Substitutions in a minibinder against the bacterial DNA polymerase beta subunit

The target was the DNA polymerase beta subunit from bacteria.

Target sequence: MGAMAFQDVPMAVEISSTLPDNLALERFCRRHHIVRLSVFGSAAREEIQPQSDVDFLVEYEAGHRHSLVALQQMEDELSELCGGRKVDLVNPRYLNPRLRDRILAEARLQYAEG

Starting binder: MLTPEQRRDLERIRERLSRAYLEGPEAVRRAYLEERAKLRRYAKGSATARRIVRHLARQFGLPQ

The predicted pose of the binder on its target:
């Protein structure tokens, strides 16, 4: 009887292919001066559909700003890491306060500078 | 594809919305409504502009 409890081999099989792996995401965030990145919306609630957009909360290094064109390029790069899904990068600093509280309560951390 | 003029104008509008945000949600809405015709015109003519206008609306909690 050599049955190991297969339930101890875990939840790795439940890692969504919709979200990028940690190494690719870390390289992306470091390249773009991101200190914190979380998902919210359907991805955070695990309600994502095959063509759903992925909503990200993004916090940048203090004093760092991206042009609107640079933000577009960042969204395209992150989209490729998310299997080609469209992505939105939202800065929590400028969210409507009522919306911010709701989004922050559901957000799931994906990357934080260490 | 954005022209240099469109880029500068969209950046100006983002800055205006950012300043209005410090005053409160009513100021943001007023600034957005004053820029809305131009934003819609840019979005109609360019997929890149359309994505930027969507970004601004989502960022500032505005109707798309």
């Amino acid at each position: 009887m050599g049955a190991m409890a297969f339930q101890d081999v875990p939840m790795a099989v439940e890692i969504s292919s919709t979200l990028p792996d940690n190494l690719a995401l870390e390289r992306f965030c470091r390249r773009h001066h991101i200190v914190r990145l979380s998902v919210f919306g359907s991805a955070a609630r695990e309600e994502i559909q095959p063509q759903s957009d992925v909503d990200f909360l993004v916090e940048y290094e203090a004093g760092h700003r991206h042009s609107l064109v640079a933000l577009q390029q960042m969204e395209d790069e992150l989209s490729e890491l998310c299997g080609g899904r469209k992505v939105d990068l939202v800065n929590p600093r400028y969210l409507n306060p009522r919306l911010r509280d709701r989004i922050l309560a559901e957000a799931r951390l994906q990357y934080a500078e260490g | 594809m954005l022209t240099p003029e469109q880029r500068r104008d969209l950046e100006r509008i983002r800055e205006r919305l950012s300043r209005a945000y410090l005053e409160g949600p009513e100021a943001v809405r007023r600034a957005y409504l004053e820029e809305r015709a131009k934003l819609r015109r840019y979005a109609k003519g360019s997929a890149t502009a359309r994505r930027i206008v969507r970004h601004l609306a989502r960022q500032f909690g505005l109707p798309q």

All structures and binding effects here are model predictions, and experiments might show something different.

Let's begin with E15D, in the binder's first helix, which was predicted to help binding. The glutamate had formed a salt bridge with target R65, and the aspartate, one methylene shorter, kept it. Elsewhere, binder Y21 lost a hydrogen bond to target R100, so the contacts offered no clear explanation for the gain. D15 was carried into the parent sequence.

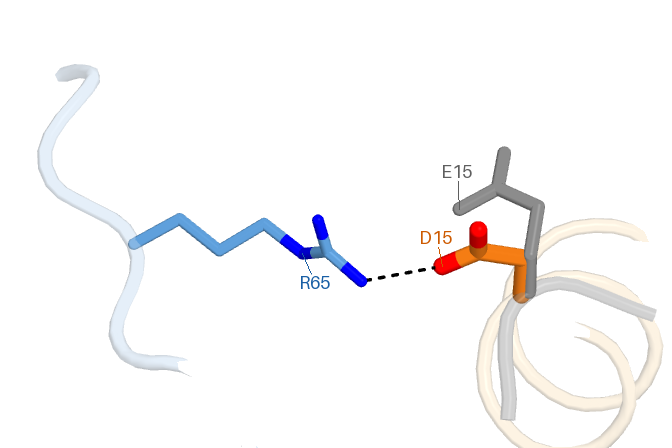
E15D and target R65, with the old side chain in gray, the new one in orange and target residues in blue. These views use one predicted model apiece and draw its polar contacts as dashes; some don't hold up in repeat predictions, and the text doesn't count them.

Carrying E11Y, the binder was predicted to bind far more weakly than the parent sequence. E11, also in the first helix, had paired with target R65, rested against S67 and L68, and hydrogen-bonded to the L68 backbone. The tyrosine made no lasting contact. The binder settled in a different position, and its R14 lost a hydrogen bond to the backbone of target H66.

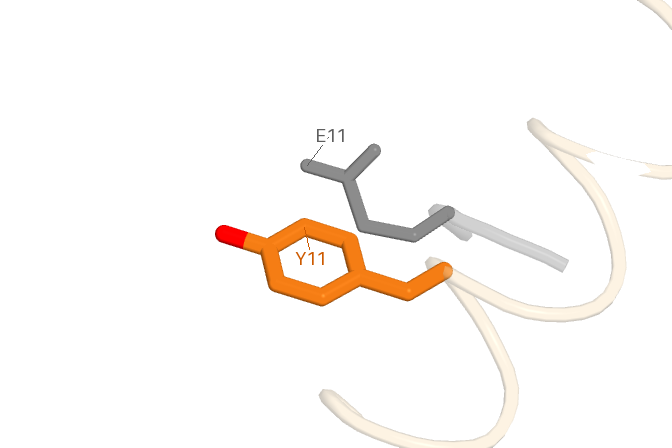
Close-up of E11Y, with the old binder laid onto the new pose.

With E11Q, predicted binding came out much weaker than for the parent sequence. The complex could not be modelled with confidence, so there were no new contacts to interpret. Glutamine is nearly the same size as glutamate but neutral, which suggested that the charge itself mattered here.

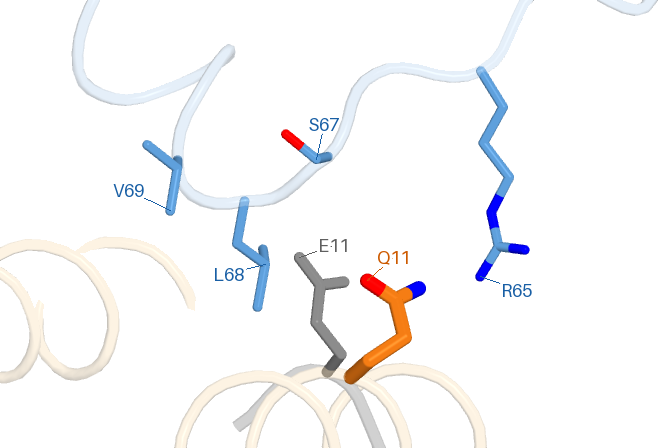
E11Q shown with target R65, S67, L68 and V69.

Next came E11W, which hurt predicted binding badly. The indole found no stable partner in place of the glutamate's, and the binder moved, again losing the hold of its R14 on target H66 and L68. Target L68 begins a helix, where exposed backbone NH groups suit a carboxylate, and that may be why neither the rings nor the amide could stand in.

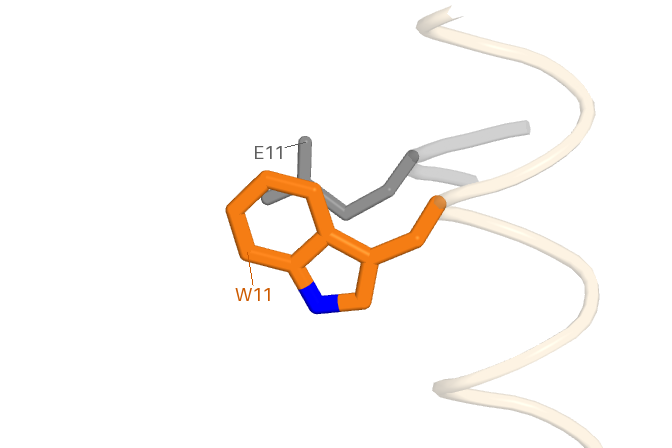
Close-up of E11W, with the old binder superposed on the new pose.

The binder carrying L10F, one position earlier, was impaired in predicted binding. The leucine had only grazed target L68, and the phenylalanine made no consistent contact. The binder was repositioned, and its E11 came away from target S67 and L68. The larger ring probably could not be accommodated without disturbing that neighbor.

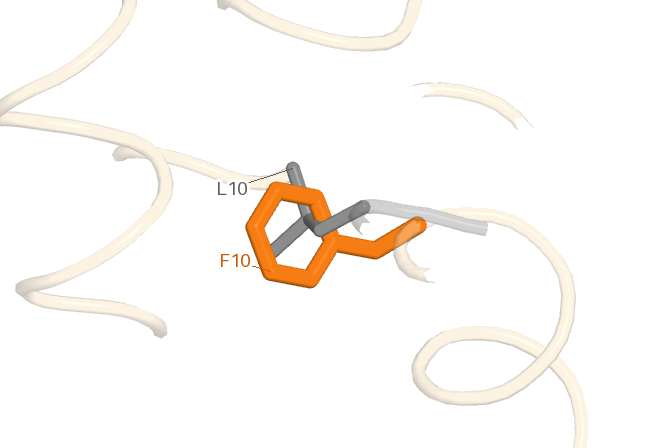
Close-up of L10F, with the old binder overlaid on the new pose.

With S18E, farther along the first helix, modelled binding came out stronger than for the parent sequence. The serine had rested against target Y94. The glutamate kept that contact and also reached target R65, joining binder D15 in pairing with the arginine. That added salt bridge was the likeliest source of the gain, although binder Q59 also picked up target V90 while binder Y21 let go of R93. The parent sequence now held both D15 and E18.

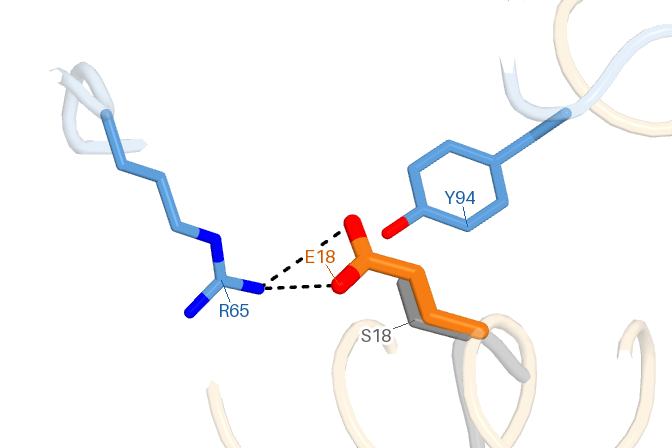
S18E shown with target R65 and Y94.

The following round brought R7N, which made little difference to predicted binding. Near the start of the first helix, the arginine had lain against target V69, whereas the shorter asparagine only brushed it. That contact apparently contributed little, and the parent sequence kept R7.

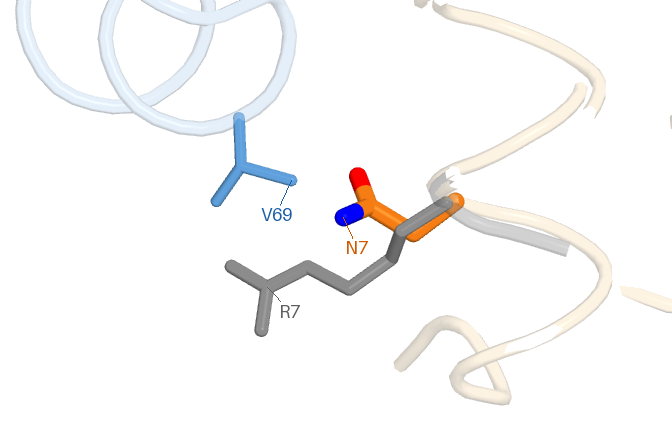
R7N shown with target V69.

Carrying R14D, the binder was severely impaired in computed binding. R14 sat close to target R65, so reversing its charge might have seemed attractive. But the arginine had also hydrogen-bonded to the backbone of target H66 and leaned on L68, and the aspartate retained only the L68 contact. An aspartate has neither the reach nor the donor groups of an arginine, and the backbone bond seemed to be worth more than relief from repulsion.

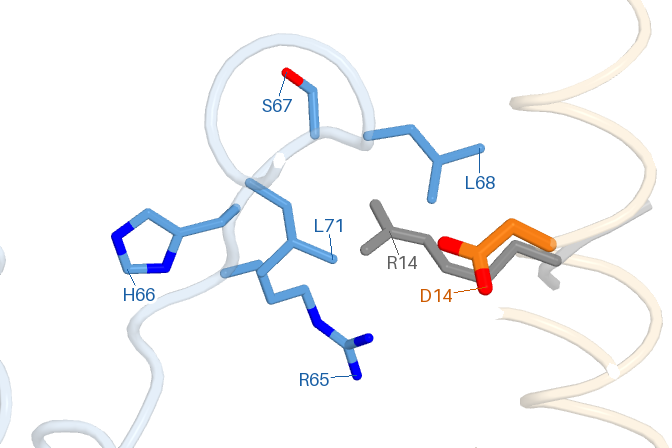
R14D shown with target R65, H66, S67, L68 and L71.

With H55K, in the third helix, predicted binding came out weaker than for the parent sequence. The histidine had made glancing contacts with target L68, L71, Q72, E75 and L89. The lysine formed salt bridges with E75 and D88 and a hydrogen bond to the L89 backbone, but binder R54 lost its own bridge to D88, and binder R51 and Q59 lost contacts too. The lysine may have been competing for partners that its neighbors already served.

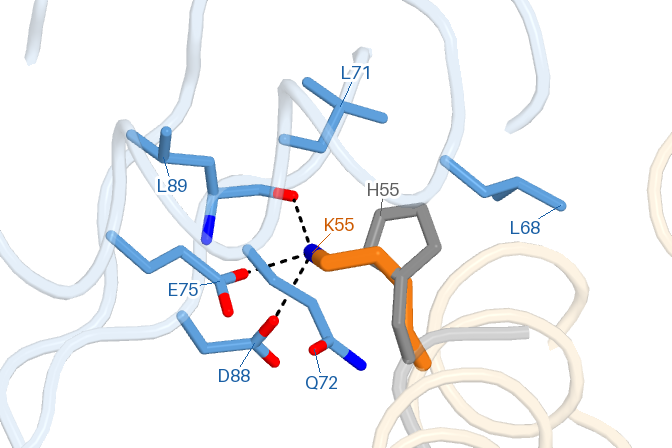
H55K shown with target L68, L71, Q72, E75, D88 and L89.

Then there was H55Y, which left predicted binding about where it had been. The tyrosine turned the histidine's light touches on target L68 and L71 into proper packing, without displacing the neighboring salt bridges. A neutral ring seemed to suit this spot beside the leucines better than a lysine, but it brought no clear advantage and H55 stayed.

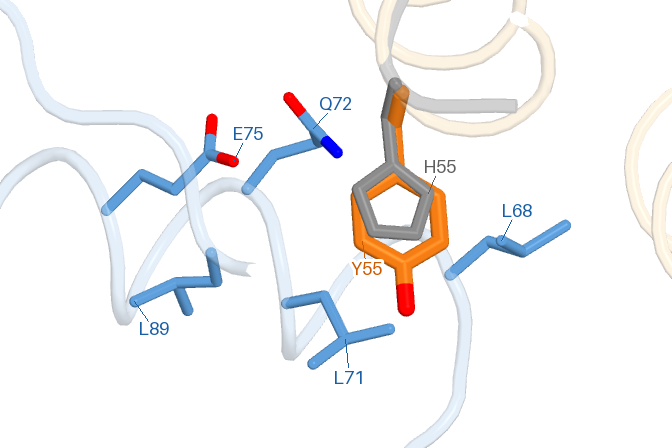
H55Y shown with target L68, L71, Q72, E75 and L89.

Carrying F60T, later in the third helix, the binder was expected to bind far less well than the parent sequence. The phenylalanine had sat against target Y94. With threonine that contact disappeared, as did the one between binder Q59 and target V90, and a new hydrogen bond from the main chain at position 60 to target N96 did not compensate. A small polar side chain presumably could not cover the tyrosine ring.

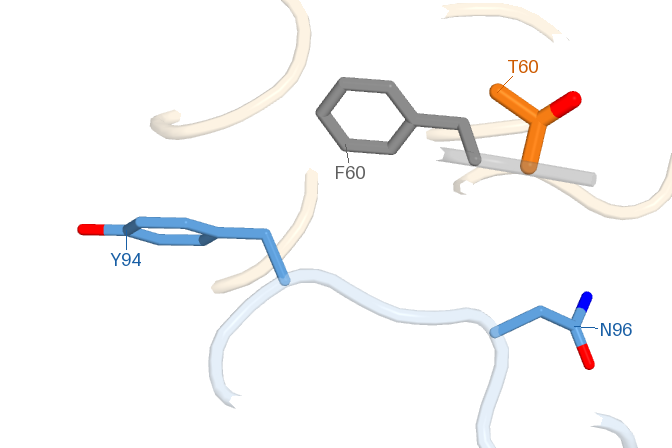
F60T shown with target Y94 and N96.

With Q59K, modelled binding came out far weaker. The glutamine had nestled against target V90, N91 and Y94 and hydrogen-bonded to the N91 backbone, while the lysine kept only Y94. The binder also moved, pulling its R7 off target V69 and its E11 off L68. An amide can both donate and accept hydrogen bonds, and the glutamine's fit here may have helped position both contacting helices.

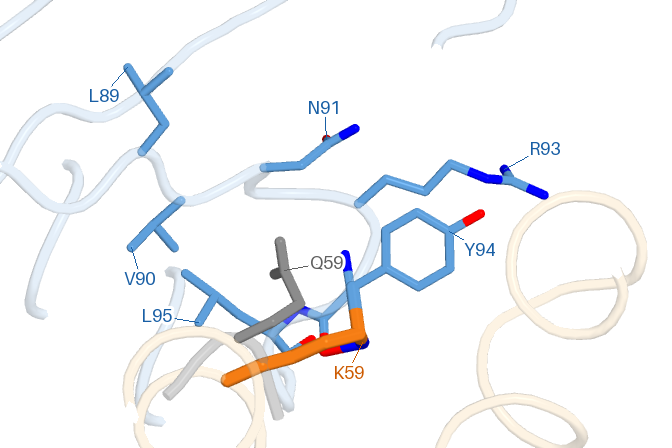
Q59K shown with target L89, V90, N91, R93, Y94 and L95.

Let's turn to R14Q, which was predicted to hurt binding greatly. The glutamine removed the clash of charges with target R65, even hydrogen-bonding to it, and stayed against L68. Like the aspartate, however, it gave up the bond to the H66 backbone, and binder Q59 again lost target V90. Both replacements thus pointed to the arginine's backbone hydrogen bond as the feature worth keeping.

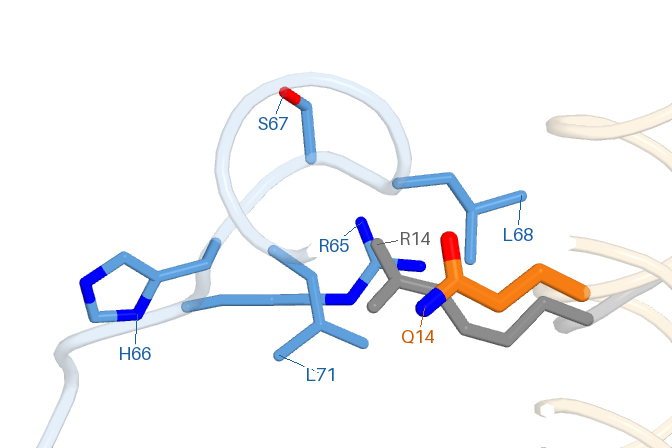
R14Q shown with target R65, H66, S67, L68 and L71.

Carrying Y21A, late in the first helix, the binder was essentially unchanged in predicted binding. The tyrosine had lain against target Y94 and L95 and hydrogen-bonded to the L95 backbone. Alanine still touched Y94, and binder L22 now met it too, which perhaps offset the missing ring. The parent sequence retained Y21.

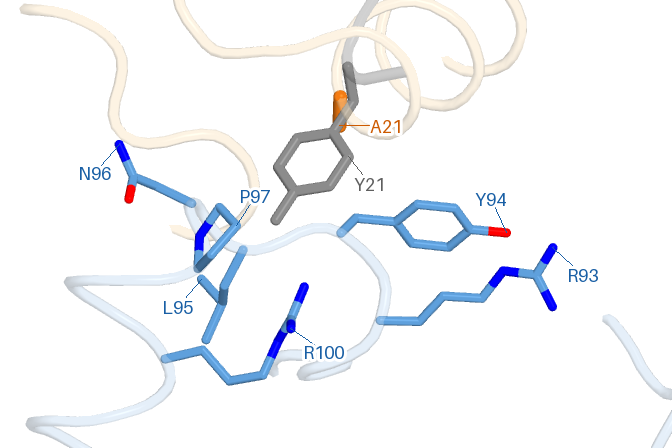
Y21A shown with target R93, Y94, L95, N96, P97 and R100.

With R51H, in the third helix, computed binding came out about equal to that of the parent sequence. The arginine had formed salt bridges with target E75 and D76 and hydrogen bonds with Q72. The histidine lay against Q72 and E75 and hydrogen-bonded to E75, while binder I52 lost touch with Q72. The salt bridges were apparently replaceable, perhaps because exposed ion pairs gain little over contact with water. R51 was kept.

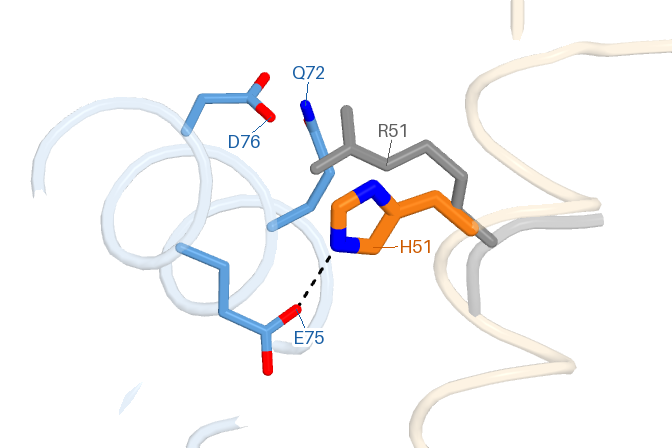
R51H shown with target Q72, E75 and D76.

Now consider E11I, which lowered predicted binding sharply. In this parent sequence the glutamate sat against target L68 and hydrogen-bonded to its backbone. The isoleucine, whose side chain cannot form such a bond, scarcely reached L68, and binder R7 slipped off target V69. Hydrophobic, aromatic and neutral polar replacements had all fared poorly, consistent with a need for the carboxylate.

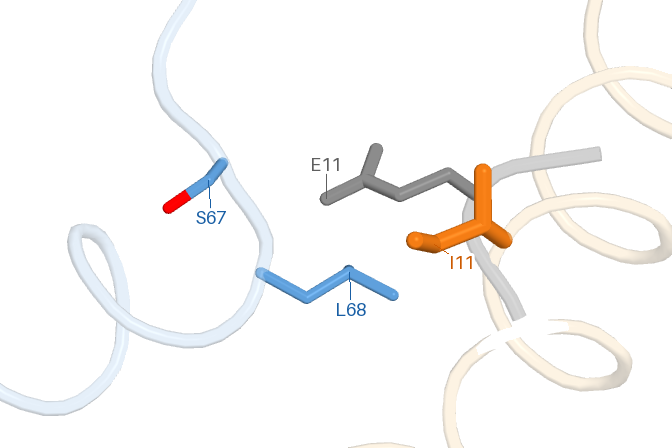
E11I shown with target S67 and L68.

The best design overall was the one from the S18E round, carrying E15D and S18E. It was predicted to bind far better than the starting binder, with a confidently modelled interface.

Final binder: MLTPEQRRDLERIRDRLERAYLEGPEAVRRAYLEERAKLRRYAKGSATARRIVRHLARQFGLPQ

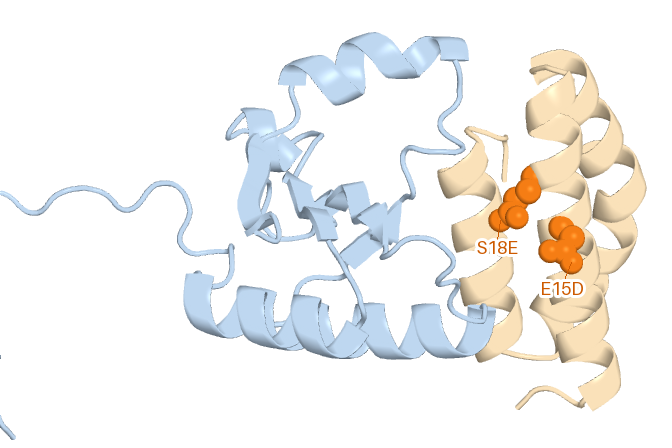
The whole final complex, with the target in pale blue, the binder in pale orange and the side chains that differ from the start as orange spheres.

For this target, the predictions favored a binder anchored at two sites. At the target's R65 to L68 stretch, they favored glutamate at binder position 11 and arginine at 14, each hydrogen-bonded to the backbone, with acidic D15 and E18 pairing with target R65. At the target's V90 to Y94 stretch, they favored glutamine at binder position 59 for the N91 backbone and phenylalanine at 60 against Y94. Binder R54 and R58 paired with the acidic patch of target D53, D55 and D88, and binder I52 met target L68 and Q72, but none of these was substituted, so their importance remained untested.

Binder positions 7, 21 and 51 each tolerated the smaller residue tried, and 55 accepted either histidine or tyrosine. The predictions argued against replacing E11, trading away R14 to relieve its like-charge contact, swapping L10 for a bulky ring, placing lysine at 55 or 59, or exchanging F60 for a small polar residue. New contacts did not make up for the loss of the backbone hydrogen bonds at 11, 14 and 59.